Substitutions in a minibinder against a Bacillales post-transcriptional regulator

The target is a post-transcriptional regulator from Bacillales.

Target sequence: MQIPFFGLYEKVQLILTNKIEEFHYYGYDSITEQDLWKYCIDKVWRKRDVQNMRLHELTAGIFGATASEVLSYMQIKDFKRNELNLKLSNEELQGLFHPLKE

Starting binder sequence: PSEEERRRQERLRPHFEVLASVLARGTGMTEGQRQALARIMEVRSFSEKAKEMIREFIEEFKDKVSPEELRAFEIIERELSA

Co-folded model of the target and the binder:
């Protein structure tokens, strides 16, 4: 379950692709279609009933995204992921110093 | 693109601009976004994914447009079916 609202994602995938090509053209190579989509779901449409949004409303939201807003969203998400990874790394290091006998 | 595809795109361009203009009504879409949407629909109209997206845009608004705008939609639909 990696892509929320997958049916809608498929409908607008060419719009997402075009917007991502725009971002990549200006040097924001790390932004993916899924990052943009999740940003729209979590931030742009946070108070919307996304399942009932019309195709033109989805399109307008996607085109309205800026690279800085998406990057800020990704940085918060990456910080939370890195914080979790740091905890796992610390637990792995402690496990190495106190190895399980199995 | 082929010369035939380029000529098709040029013939259809005003109709895709009409469709994009209809879609932009009341959405707050900027002029740049409207032009980009028209271009996506024009350039990608030969792919099956783009055809389906364009048909859904047309269906969304076909009952809410002037007769001239509806004529543009009908021309686009005919070309997508060819």

All structures and outcomes here are computed, so the verdicts reflect predictions about the interface and not measured affinities.

The first mutant combines Q33T, F57V and E60I and is expected to be a far weaker binder than the starting design, which serves as the reference. In the reference, binder Q33 on helix 2 hydrogen-bonds to the backbone of target F63. On helix 3, F57 rests against target L55 and H56, and E60 forms a salt bridge with target R54. The mutant cannot be placed reliably, perhaps because both helices lose their footing.

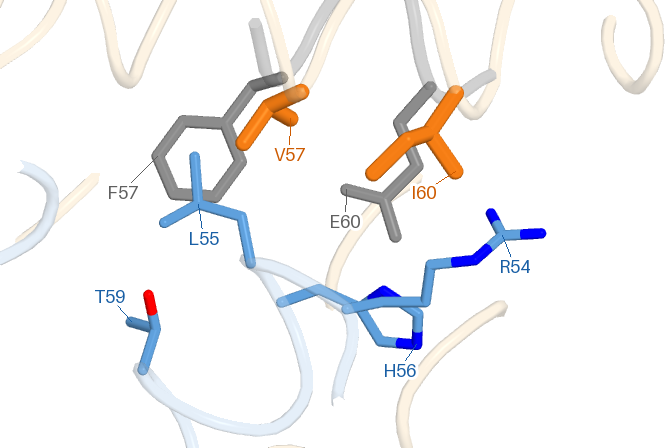
E60I and F57V overlaid on the reference pose near target R54, L55 and H56, with old side chains gray, new ones orange and target residues blue. These views use one predicted model apiece and draw its polar contacts as dashes; only those that persist from model to model count as bonds in the text.

With Q33E, I40V and F57R, predicted affinity falls sharply. The substitutions shorten binder I40, which meets target N18, and introduce charges at positions facing target F63 and L55. No dependable pose emerges, so a penalty for burying charge is only an inference.

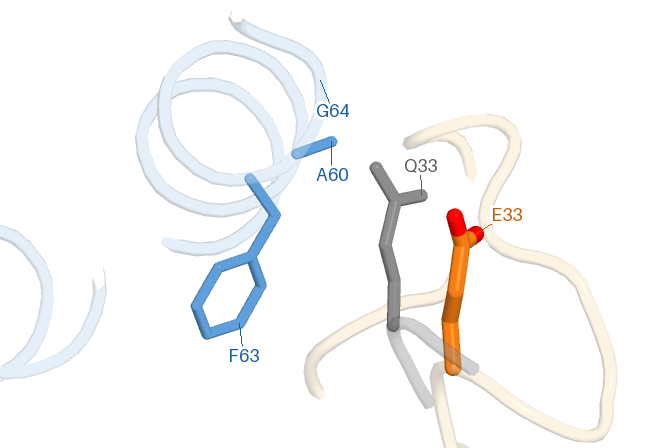
Q33E overlaid on the reference pose beside target A60, F63 and G64.

K49R, E56D and F57L together are expected to hurt. Binder K49 only grazes target Q13, whereas E56 forms a salt bridge with target K11. A shorter acid may reach that lysine poorly, and leucine offers less surface than F57, but the mutant's placement is uncertain.

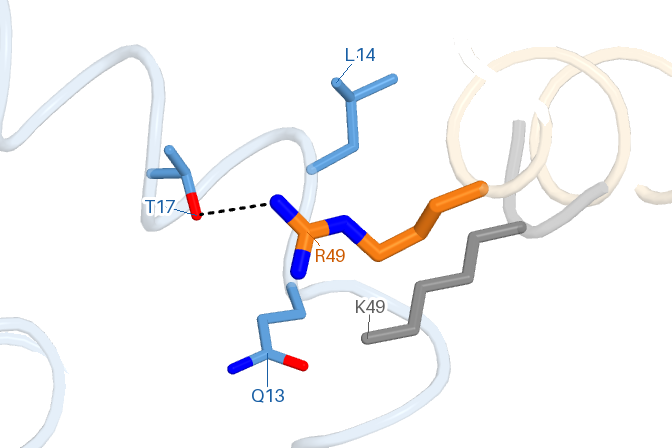
K49R near target Q13, L14 and T17.

I40S, R44N and K49H raise predicted affinity greatly, and this mutant becomes the reference. On helix 2, S40 hydrogen-bonds to target N18, and both S40 and N44 touch target L14. On helix 3, H49 meets target E10. The former R44 and K49 hardly reached the target, so shorter, less charged side chains may fit better there, although no substitution is tested alone.

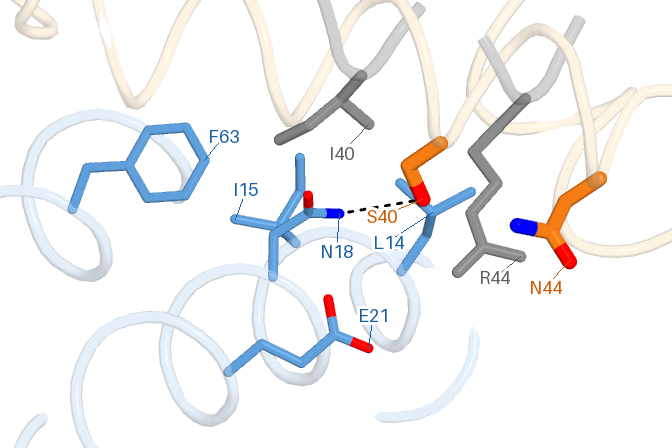
I40S and R44N with target L14, N18 and E21.

The combination of L37M, S40V and F57M is computed to be strongly unfavorable. Binder residue 37, on helix 2, shifts from target I15 to T59 and F63, and V40 cannot keep the hydrogen bond to target N18. Binder M57 retains target L55 but loses I15 and T59, suggesting that a flexible chain covers this patch less well than a ring.

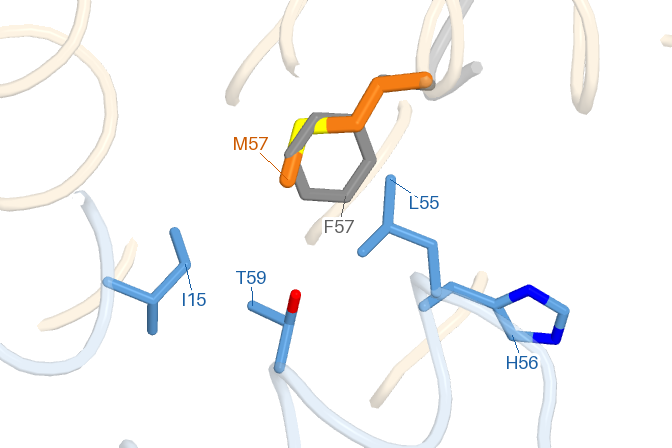
F57M among target I15, L55, H56 and T59.

Q33N, S40I and E56M give what is expected to be a stronger binder, and all are carried forward. Binder N33 stays against target F63 without the glutamine's hydrogen bonds, and M56 gives up the salt bridge to target K11. The restored I40 and neighboring L37 both reach target F63, while H49 gains a hydrogen bond to the backbone of target E10. Better nonpolar packing may outweigh the polar losses.

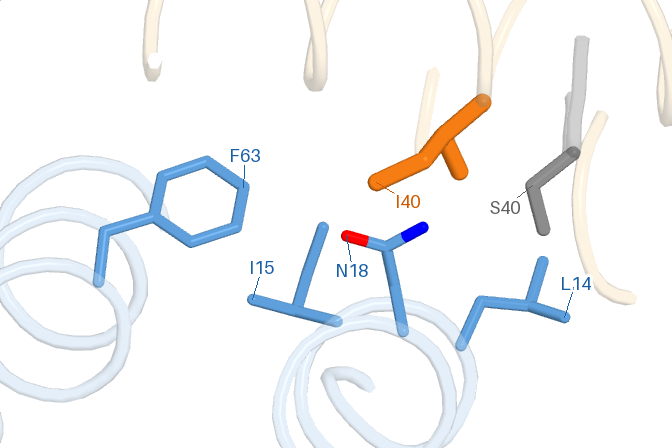
S40I with target L14, I15, N18 and F63.

Introducing M29R, N44M and E60R makes predicted affinity fall steeply. In the reference, binder loop residue M29 lies against target F63, N44 touches target L14, and E60 pairs with target R54. The mutant has no trustworthy pose, though repulsion between its R60 and target R54 is a plausible contributor.

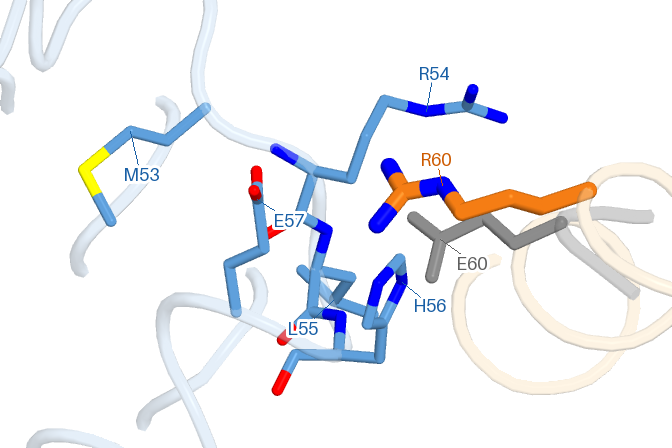
E60R overlaid on the reference pose near target R54, L55 and H56.

N44E, H49A and F57Y are expected to hurt considerably. Binder E44 still meets target L14, but A49 loses the histidine's hold on target E10 and L14. Binder Y57 gains a hydrogen bond to target T59 and loses contact with target H56. The new bond apparently does not make up for the other changes.

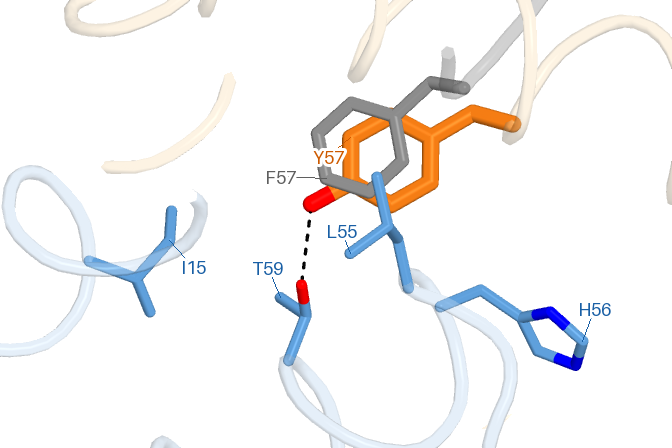
F57Y beside target L55, H56 and T59.

P1M, T27S and F46K leave predicted affinity about the same, and the reference is kept. Binder loop positions 1 and 46 make no lasting contact before or after. On helix 1, S27 only brushes target H56 and A60, where threonine sat more closely, so that packing seems dispensable.

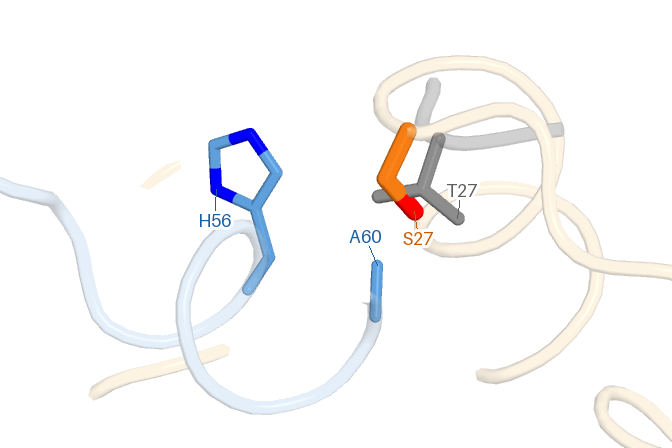
T27S next to target H56 and A60.

L23V, T27A and M56E are computed to be favorable and enter the reference. On helix 1, V23 settles against target H56, which leucine scarcely reached, and A27 keeps contact with the same histidine. Binder E56 recovers the salt bridge with target K11. Either the restored charge pair or the fit of the smaller side chains could account for the gain.

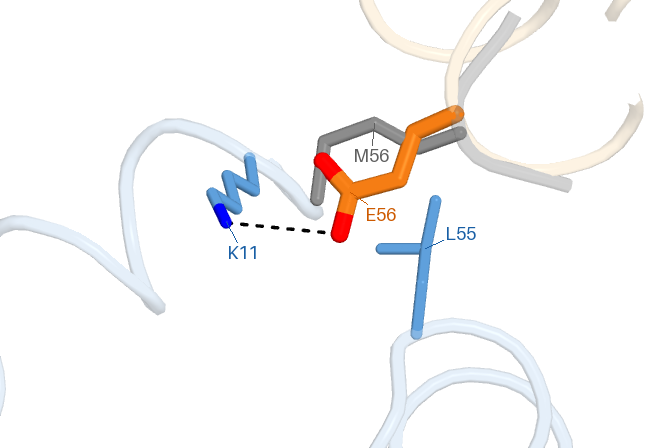
M56E with target K11 and L55.

The mutant carrying I40M, H49R and E56Y is expected to be a weaker binder. Each new side chain gives something up: M40 loses target F63, R49 keeps its bond to the backbone of target E10 but leaves L14, and Y56 forfeits the salt bridge with target K11. Any of these losses may contribute.

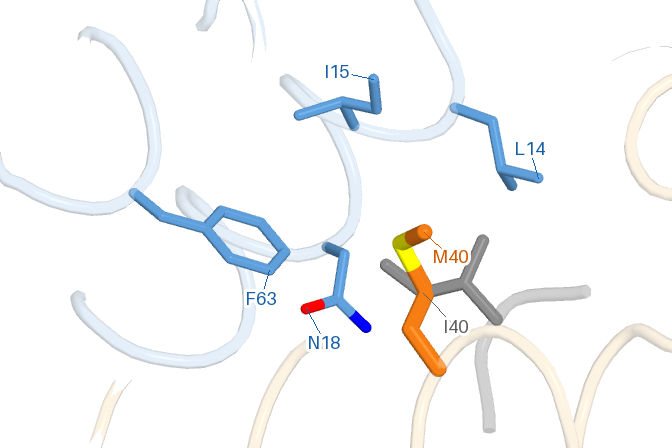
I40M among target L14, I15, N18 and F63.

With N33T, L37I and N44M, predicted affinity falls a long way. Binder T33 and M44 keep their predecessors' partners, but I37 meets target T59 in place of F63. Binder I40 also loses target F63, and H49 loses target L14. Side chains that branch close to the backbone may alter how helix 2 sits.

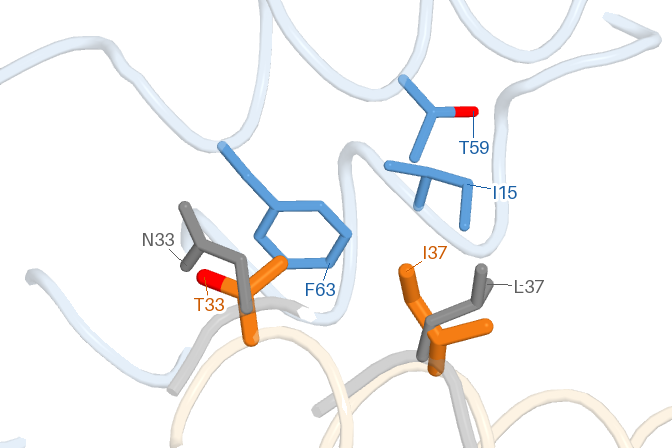
L37I and N33T near target I15, T59 and F63.

A36T, A50L and E60Q are computed to be highly unfavorable. Binder T36 and L50 lie closer to target F63 and L14, respectively, than the alanines did. Binder Q60 replaces the salt bridge to target R54 with a neutral hydrogen bond and loses target H56. The missing charge is a likely cause, although crowding by the larger residues cannot be excluded.

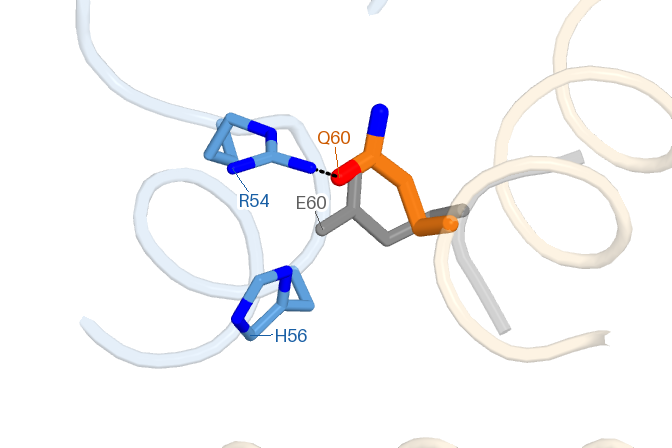
E60Q with target R54 and H56.

Together, A27T, L37F and I40V are expected to hurt. Binder T27 adds contact with target A60, F37 spans target T59 and F63, and V40 exchanges target I15 for L14. The interface is largely preserved, and the contacts do not clearly explain the decline.

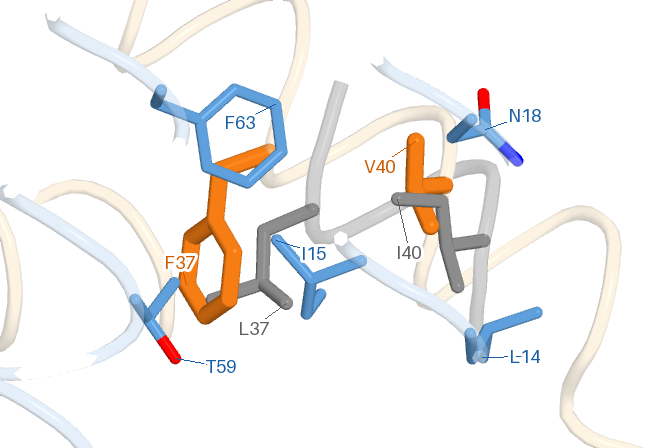
I40V and L37F facing target L14, I15, T59 and F63.

L37R, E56Y and F61Y yield what is expected to be a much weaker binder. They put a charge where binder L37 meets target F63, remove the acid paired with target K11, and add a hydroxyl where binder F61 meets target H56. The complex is too uncertain to show which matters most.

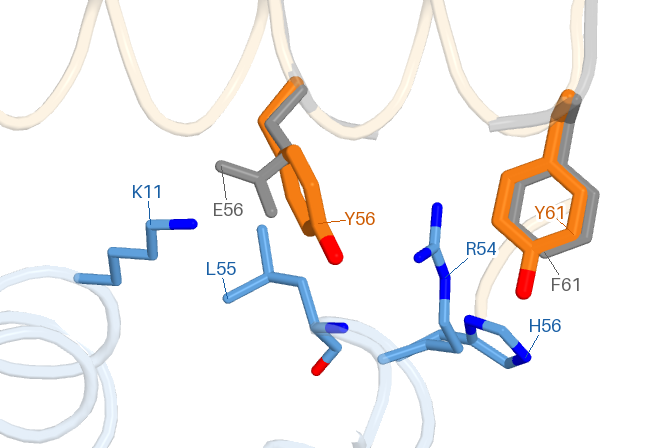
E56Y and F61Y overlaid on the reference pose near target K11, L55 and H56.

V18R, N33E and H49I are computed to be roughly neutral and are not retained. Binder position 18 stays clear of the target, and E33 still touches target F63. Binder I49 loses the backbone hydrogen bond to target E10 but keeps L14, which hints that covering this leucine is the more important role.

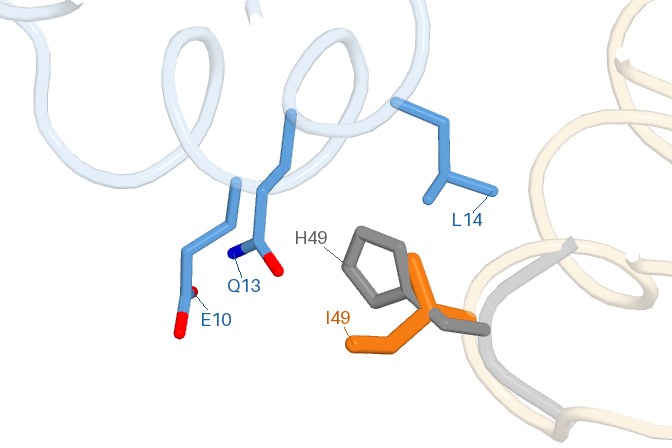
H49I beside target E10, Q13 and L14.

For A27L, L37F and I40Y, predicted affinity falls markedly. All enlarge side chains that already touch the target, at its H56, its F63 and its I15 and N18. Overfilling is a reasonable reading, although the mutant has no reliable pose to confirm it.

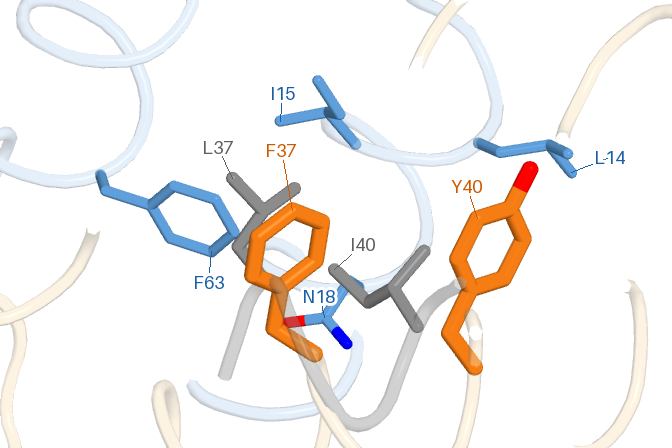
I40Y and L37F near target I15, N18 and F63.

V23F, N33Q and L37M are expected to hurt badly. Binder Q33 regains its hydrogen bond to the backbone of target F63, and M37 adds target I15. However, F23 loses target H56, and M29 loses target A60. A ring may be too bulky for the space that valine occupies, though L37M also appears in an earlier unfavorable mutant.

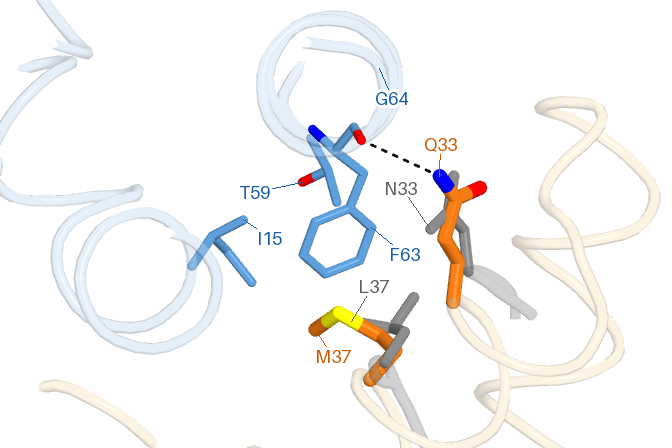
L37M and N33Q with target I15, T59 and F63.

The set M29L, F57W and F61L is computed to be very unfavorable. Binder L29 trades target T59 for F63, and L61 stays on target H56. Binder W57 extends to target I15 and hydrogen-bonds to target T59, while A27 parts from target H56. The added contacts do not explain the result; possibly the larger ring displaces its neighbors.

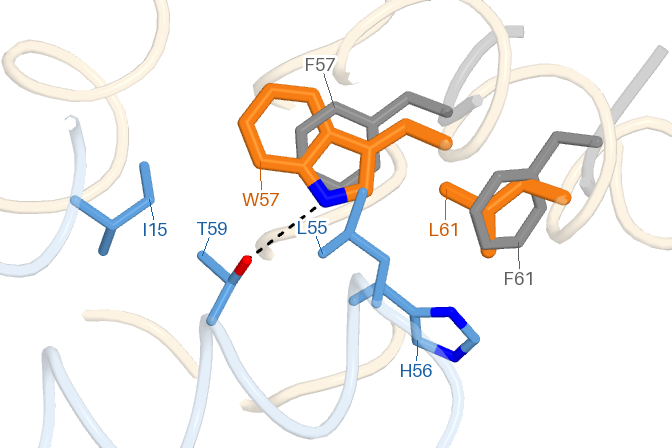
F57W and F61L among target I15, L55, H56 and T59.

The best design is the reference formed by L23V, T27A and M56E. It differs from the start by L23V, T27A, Q33N, R44N and K49H, has a confidently modelled interface, and is expected to be a far stronger binder.

Final binder sequence: PSEEERRRQERLRPHFEVLASVVARGAGMTEGNRQALARIMEVNSFSEHAKEMIREFIEEFKDKVSPEELRAFEIIERELSA

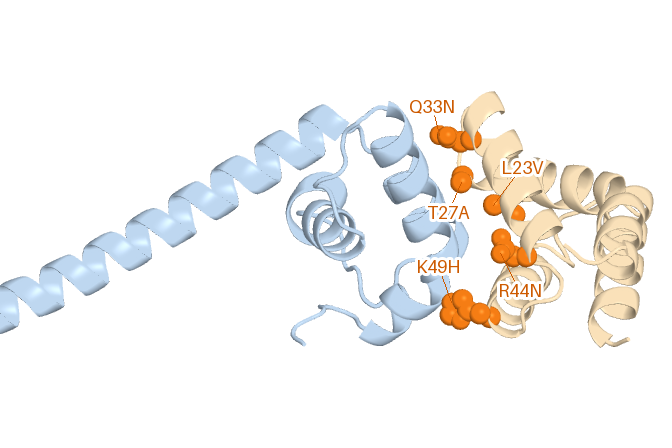
The whole final complex, with the target pale blue, the binder pale orange and side chains that differ from the start as orange spheres.

Against this target, the predictions favor a nonpolar center bordered by acids. On binder helix 3, M53, F57 and F61 cover target I15, L55 and H56, while E56 and E60 pair with target K11 and R54. Every mutant that replaces F57 or E60 has lower predicted affinity, though always alongside other substitutions, whereas one favorable mutant does without E56. On helix 2, the preferred residues are L37 and I40 against target F63, with N33 nearby and N44 on target L14. Binder position 49 appears to need a side chain that reaches that same leucine, as histidine and isoleucine do. Small residues at binder positions 23 and 27 suit target H56, and M29 covers target T59 and A60. The predictions argue against arginine in the nonpolar center, loss of the negative charge facing target R54, and aromatic bulk at binder positions 23, 37 and 40.